The starting design was a 121-residue nanobody that could not be placed with confidence anywhere on its target, a bacterial YcfA family protein.

Target sequence: MSNIPVLKPQEVVRILENLEFVEVRQKGSHRQFRHEDGRATTVPFHKGRDISPKLLRQIASDIELTVEAMLEAR

Starting nanobody: QVQLVESGGGMVQPGGSLRLSCAASGFTSRVYLDSWVRRAPGKGPEWVSYISSGSGSTDYADSVKGRFTISRDNAKNTLYLQMNSLKPEDTALYYCARKDLARPLGSGPIWGQGTQVTVSS

Folding the sequences together gives this model.
């Protein structure tokens, strides 16, 4: 198993934008992203909190990629 | 219409060198992974190398490490494989492939038609 990094929320947003996802709404600290093909995910933006490896795995699953493939977009 | 076209193959003696090219056209992907894959006579496909569009990360199959170098010229949208110290076991049809990483992994890569490399005395 490869090590899953801890990323800042802004890094995850950059990855999603490079993968052609666009932010469609924000509810509190949670920003929702959608792709034109119907895939969607949500990124929490809590001040001072990084995205855990568990959450990063969930985001990768939502967008139907591995974390390794996602990281190529950083 | 997306297309990959390989060139640069040929016949070369053991110890020789070749540089393969793969010209890409029609792609709009911003994030992708480019690979070289080869098929030796009577064998299945063998991954050779990749280079990522984002980080520029590369990796190589153990059988070619230290002898082959993958690179890309973004201005020409062209992928290269520099092959040095060639051995008879490097004889194969060499393909390039591009995987659009903005699409789900289950959608396959786009393949070129291949270019033949023959290493023989």
């Amino acid at each position: 198993m490869s090590n899953i990094p801890v990323l800042k929320p802004q890094e995850v947003v950059r990855i999603l934008e490079n993968l052609e996802f666009v932010e469609v709404r924000q509810k509190g600290s949670h920003r929702q992203f959608r792709h034109e093909d119907g895939r969607a995910t949500t990124v929490p933006f809590h001040k001072g909190r990084d995205i855990s490896p568990k959450l990063l795995r969930q985001i990768a699953s939502d967008i139907e990629l591995t974390v390794e493939a996602m990281l190529e977009a950083r | 219409q997306v297309q990959l076209v390989e060139s640069g193959g040929g016949m070369v003696q053991p110890g020789g060198s070749l540089r393969l090219s793969c010209a890409a056209s029609g792609f709009t992907s911003r994030v992708y992974l480019d690979s070289w894959v080869r098929r030796a006579p009577g064998k299945g496909p063998e991954w050779v190398s990749y280079i990522s569009s984002g980080s520029g990360s590369t990796d190589y199959a153990d059988s070619v490490k230290g002898r082959f170098t993958i690179s890309r010229d973004n201005a020409k949208n062209t992928l290269y494989l520099q092959m040095n110290s060639l051995k008879p076991e490097d004889t194969a049809l060499y393909y390039c492939a591009r995987k659009d990483l903005a699409r789900p992994l289950g959608s396959g890569p786009i393949w070129g038609q291949g270019t033949q490399v023959t290493v023989s005395s």

All structures and outcomes here were computed, and none was checked by experiment. Residues are numbered sequentially along each chain, not by an antibody scheme. Each step edited the best nanobody so far, called the reference.

Step 1 combined R30S and V31Q in the binding loop CDR1 with P104E and L105R in CDR3. With the start unplaced, the old residues had no assignable partners. The variant ranked worse and was also without a reliable pose, so contacts could not explain the result.

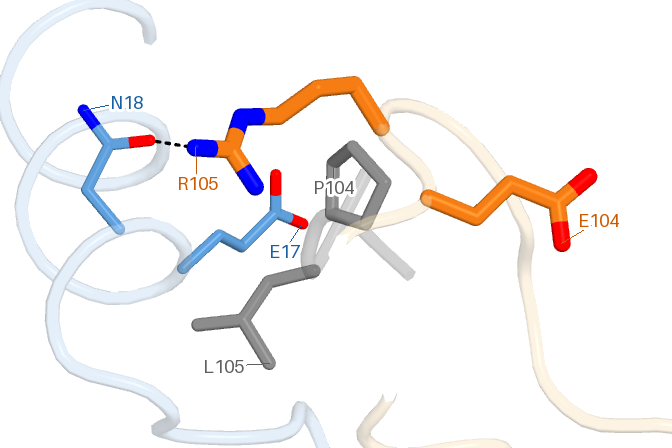
L105R and P104E near target Glu17 and Asn18, with the old binder overlaid on the new pose (old side chains gray, new ones orange, target residues blue). Each close-up shows one of several predicted models, with close polar atoms joined by dashes; the description keeps to bonds found in a majority of the models.

Step 2 tried V31N, G54Y, A102Y and P104D, across all three loops, again with no earlier contacts to compare. The calculation disfavored the set. Tyrosines often supply broad packing surfaces in antibody interfaces, but no definite interface emerged here.

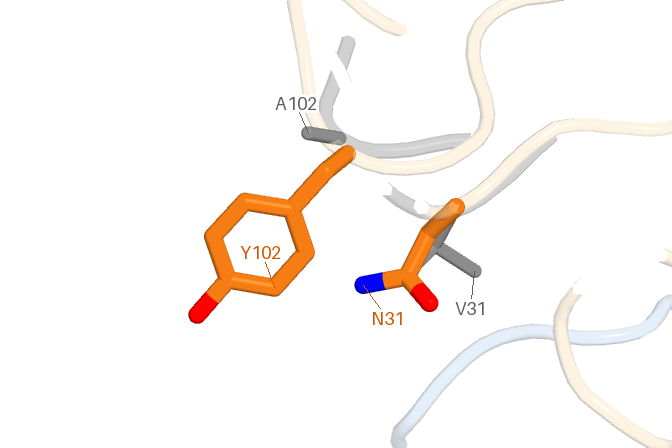
A102Y and V31N, with the old binder overlaid on the new pose and no target residue close enough to draw.

Step 3 made R30Y, V31I, S52Y and P104N in the same unplaced start. The ranking was essentially unchanged and the edits were not kept, although a pose did appear. Ile31 lay against target Asn18, Leu19, Glu72 and Ala73, and Tyr52 against target Glu68, Ala69 and Glu72. Asn104 only grazed the target, and Tyr30 found no lasting partner.

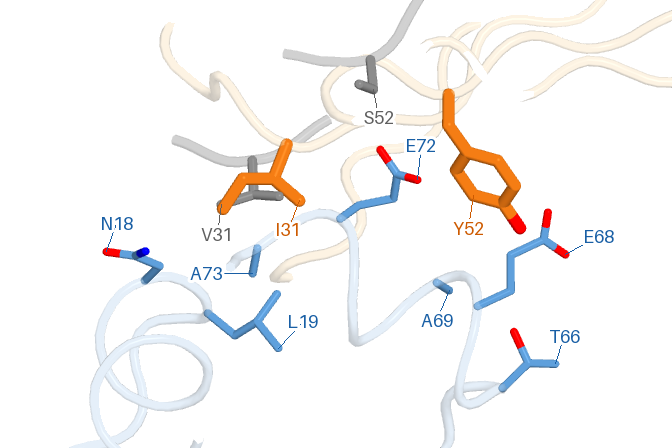
V31I and S52Y beside target Asn18, Leu19, Glu68, Ala69, Glu72 and Ala73.

Step 4 applied V31I, G54N, L101W and P104Y to the start, whose contacts were still undefined. This variant ranked lower. It could not be placed reliably, so Ile31 did not guarantee the pose seen in step 3.

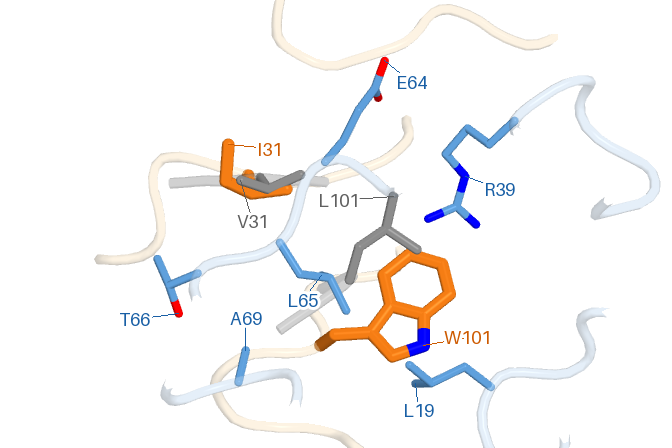
V31I and L101W near target Leu19, Arg39, Leu65 and Ala69, with the old binder overlaid on the new pose.

Step 5 made L105R alone, replacing a CDR3 leucine with no established partner. The edit was predicted to be advantageous, and the variant became the reference. In a now well-defined pose, Arg105 formed a salt bridge with target Glu64, hydrogen-bonded to the backbone of target Asp37 and rested against target Arg39. Arginine offers a charge and hydrogen-bond donors that leucine lacks, which probably anchored CDR3 to these target loops. In step 1, the accompanying edits had apparently masked this benefit.

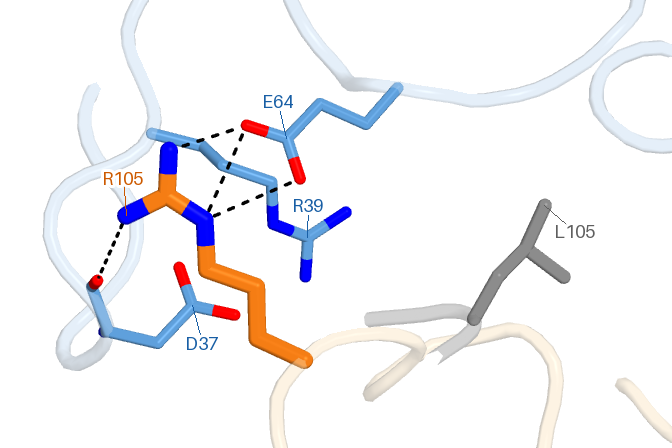
L105R with target Asp37, Arg39 and Glu64, the old binder overlaid on the new pose.

Step 6 introduced S52I, G54I, S55T and P109L. In CDR2, Ser52, Ser55 and the backbone of Gly54 had all hydrogen-bonded to target Glu72, while Pro109 in CDR3 had no regular contact. The variant ranked far worse, and its placement became uncertain. Crowding a carboxylate with branched, largely nonpolar side chains may have broken those bonds, though no edit was isolated.

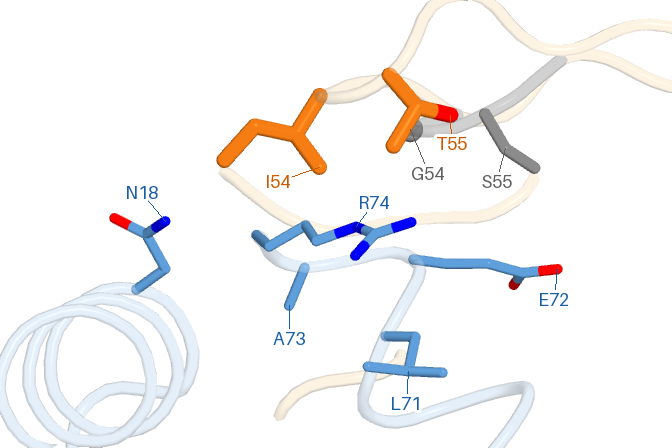
S55T and G54I near target Asn18, Glu72, Ala73 and Arg74.

Step 7 brought together L33R, G54F, K99H and G106Y. Of the old residues, only Gly54 had consistently touched the target, at Glu72. The combination was predicted to be severely damaging. No dependable pose remained to show which edit was responsible.

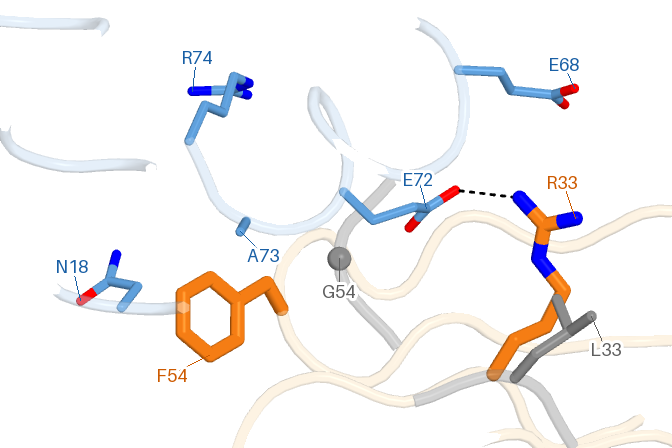
G54F and L33R near target Glu68, Glu72, Ala73 and Arg74.

Step 8 tested R30I, S55Y, R103S and R105T. Arg30 and Ser55 had hydrogen-bonded to target Asn18 and Glu72, respectively. Arg103 had formed salt bridges with target Glu20 and Glu36, as Arg105 had with Glu64. The variant was expected to be a much weaker binder. Its pose was unresolved, plausibly because removing three arginines sacrificed attraction to an acidic surface.

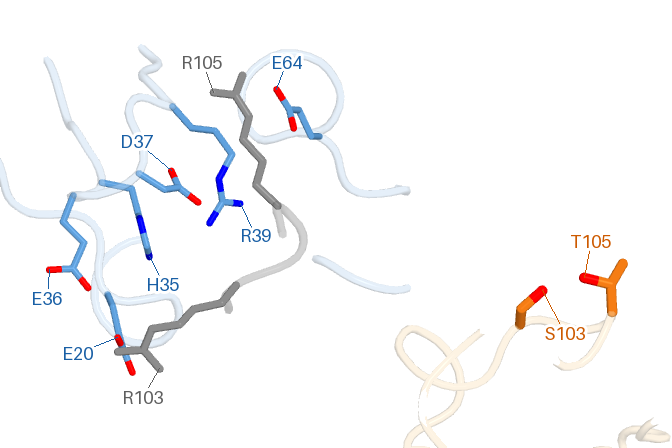
R105T and R103S, overlaid on the earlier pose, near target Glu20, Glu36, Asp37 and Glu64.

Step 9 made the single edit L33R in CDR1, where leucine had no persistent target contact. It ranked worse and was set aside. The nanobody no longer settled in a clear position, leaving the cause unexplained.

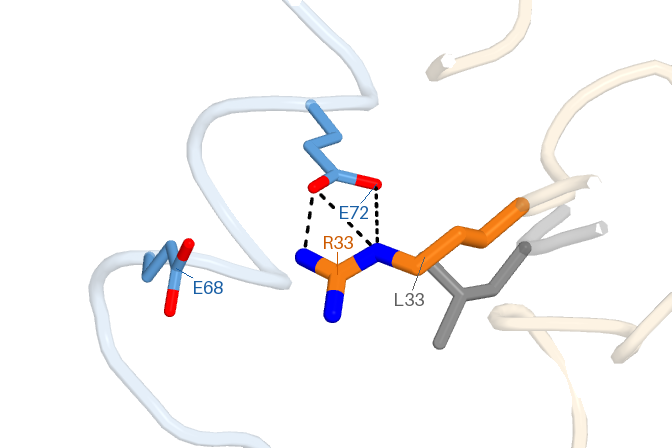
L33R near target Glu68 and Glu72.

Step 10 comprised R30H, S57G, L101Y and R105M. Leu101 had leaned on target Glu72, which Ser57 just brushed, while Arg30 reached target Asn18 and Arg105 held its loop site. The calculation strongly disfavored the variant and gave no trustworthy pose. Methionine is long but uncharged, so losing the salt bridge to target Glu64 was one likely contributor.

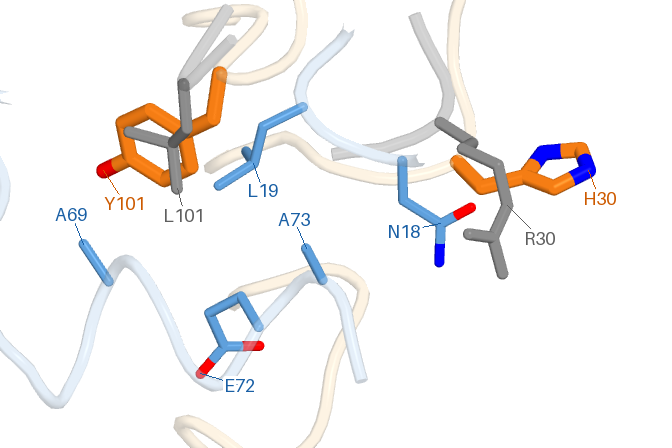
L101Y and R30H, overlaid on the earlier pose, near target Asn18, Leu19, Ala69 and Glu72.

Step 11 paired G54A with R105H, changing the glycine bonded to target Glu72 and the arginine bridging to target Glu64. The pair ranked much lower, with no reliable placement. Histidine, shorter and mostly neutral, probably could not stand in for arginine, although the alanine may also have mattered.

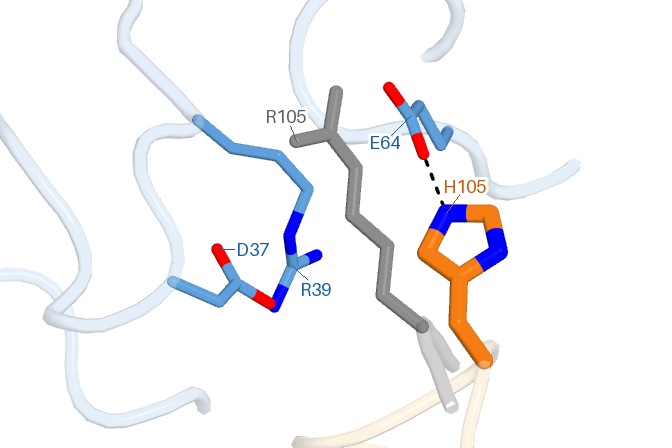
R105H beside target Asp37, Arg39 and Glu64.

Step 12 made G54R and S57R in CDR2. Both old residues had met target Glu72, Gly54 through its backbone and Ser57 only lightly. The variant ranked higher and became the reference. Arg57 formed a salt bridge with that glutamate, while Arg54 lay against target Ala73 and hydrogen-bonded to the backbones of Ala73 and Arg74. Carbonyl groups exposed at the end of a helix suit a positive donor, so either arginine could have contributed.

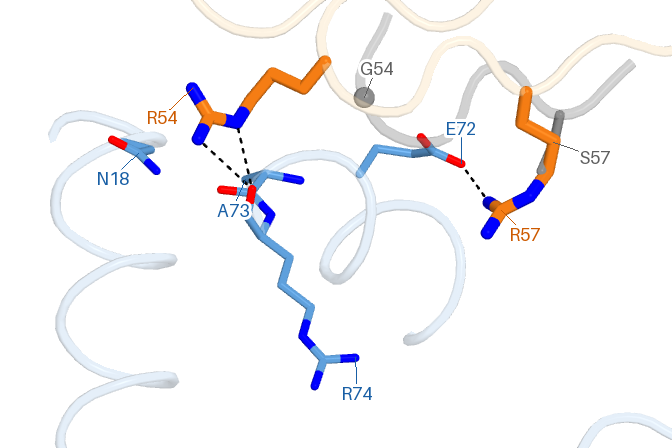
G54R and S57R with target Asn18, Glu72, Ala73 and Arg74.

Step 13 tried V31L, R54L, A102V and R105P. Val31 had nestled against target Asn18, Leu19 and Ala73. Ala102 had touched target Leu19 and Glu20, its backbone bonding to His35 and Arg39, and both arginines held the sites already described. A far weaker binder was predicted, without a clear pose. Neither a leucine nor a proline side chain can donate hydrogen bonds, which may explain the loss.

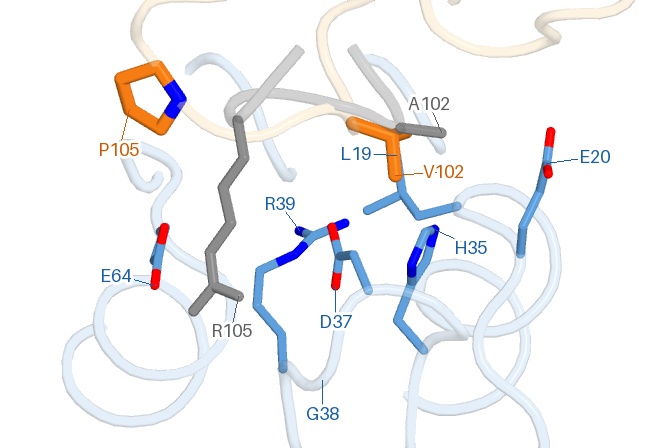
A102V and R105P, overlaid on the earlier pose, near target Leu19, Glu20, His35, Arg39 and Glu64.

Step 14 isolated L101Y, at the leucine resting on target Glu72. This edit was predicted to be highly damaging, and confidence in the pose was lost. The position may have had too little room for a rigid aromatic ring.

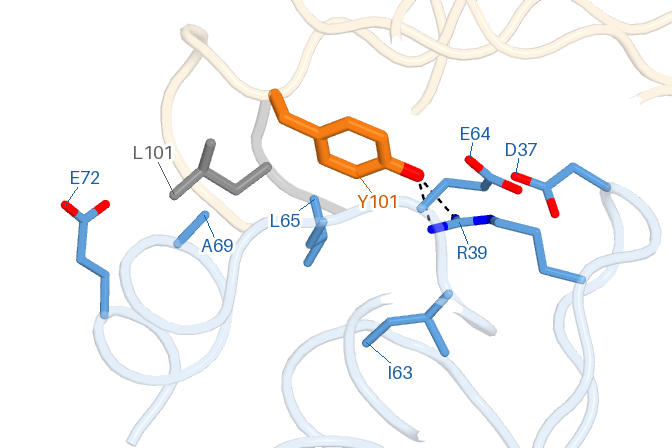
L101Y among target Arg39, Glu64, Leu65, Ala69 and Glu72.

Step 15 combined R54K, S55R, L101M and R105E. Arg54 had held the end of the target chain, Ser55 and Leu101 had contacted target Glu72, and Arg105 had paired with target Glu64. The variant ranked far lower and had no secure placement. Glutamate at 105 would probably be repelled by target Asp37 and Glu64, though the other edits could have shared the blame.

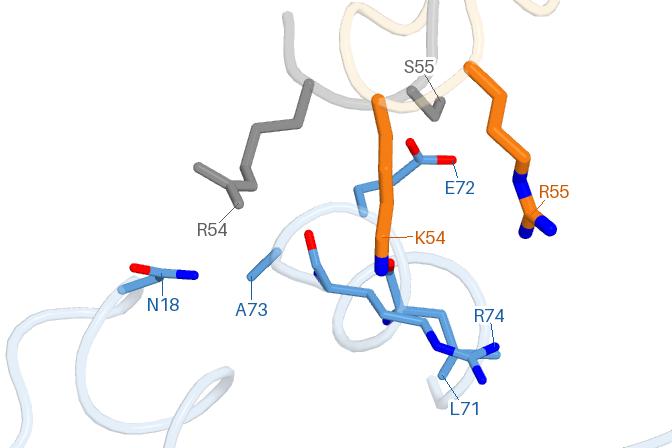
R54K and S55R, overlaid on the earlier pose, near target Glu72, Ala73 and Arg74.

Step 16 introduced L33R, K99E, A102V and G108N. Only Ala102 had been in steady contact, with target Leu19, Glu20, His35 and Arg39. The calculation strongly favored this variant, which became the reference. Arg33 formed salt bridges with target Glu68 and Glu72, one helical turn apart, while the binder's Ser55 and Arg57 lost their bonds to the latter. Val102 kept the alanine's partners, and Glu99 and Asn108 had no lasting ones.

The new salt bridges offered a tempting explanation, but L33R alone had ranked worse in step 9. Any benefit from it probably depended on the accompanying edits or on those of step 12.

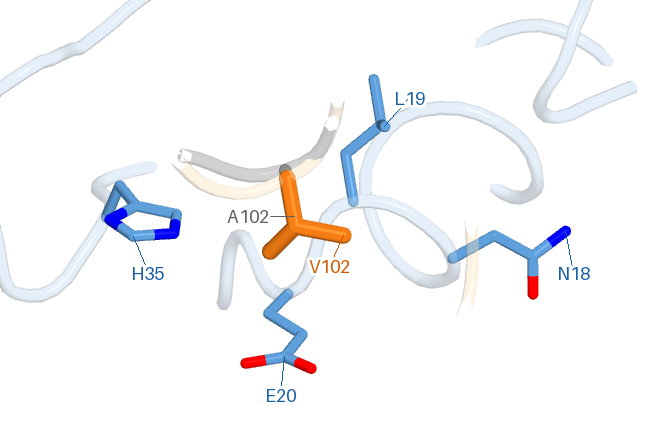
A102V beside target Asn18, Leu19, Glu20 and His35.

The step 16 design was the best overall and ranked far better than the start, with a confidently predicted interface. It carried L33R, G54R, S57R, K99E, A102V, L105R and G108N.

Final nanobody: QVQLVESGGGMVQPGGSLRLSCAASGFTSRVYRDSWVRRAPGKGPEWVSYISSRSGRTDYADSVKGRFTISRDNAKNTLYLQMNSLKPEDTALYYCAREDLVRPRGSNPIWGQGTQVTVSS

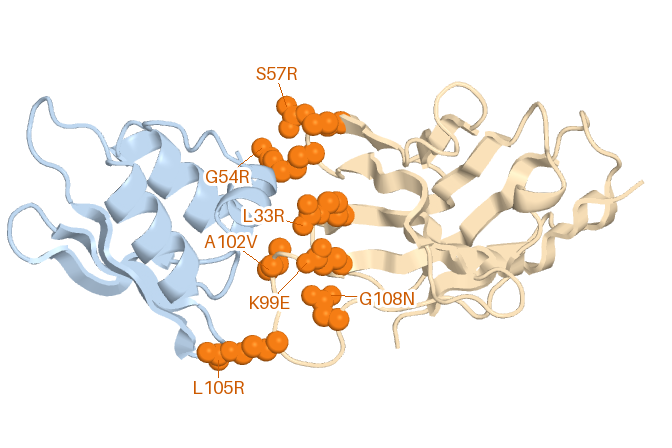
The whole final complex, with the target pale blue, the binder pale orange and side chains that differ from the start as orange spheres.

Against this largely acidic site, the predictions favored arginines around a compact nonpolar patch. Binder Arg105, the only individually demonstrated gain, paired with target Glu64, Arg103 with target Glu20 and Glu36, and Arg33, in a suitable background, with target Glu68 and Glu72. Binder Arg54 bonded to the target's terminal backbone, and the small, polar Ser52 to target Glu72. The nanobody's Val31, Leu101, Val102 and Pro104 supplied aliphatic packing around target Leu19, Leu65, Ala69 and Ala73.

The predictions argued against tyrosine at binder position 101. Less directly, since these edits came in groups, they also disfavored replacing Arg103 or Arg105 and filling CDR2 with bulky nonpolar side chains where it faced target Glu72.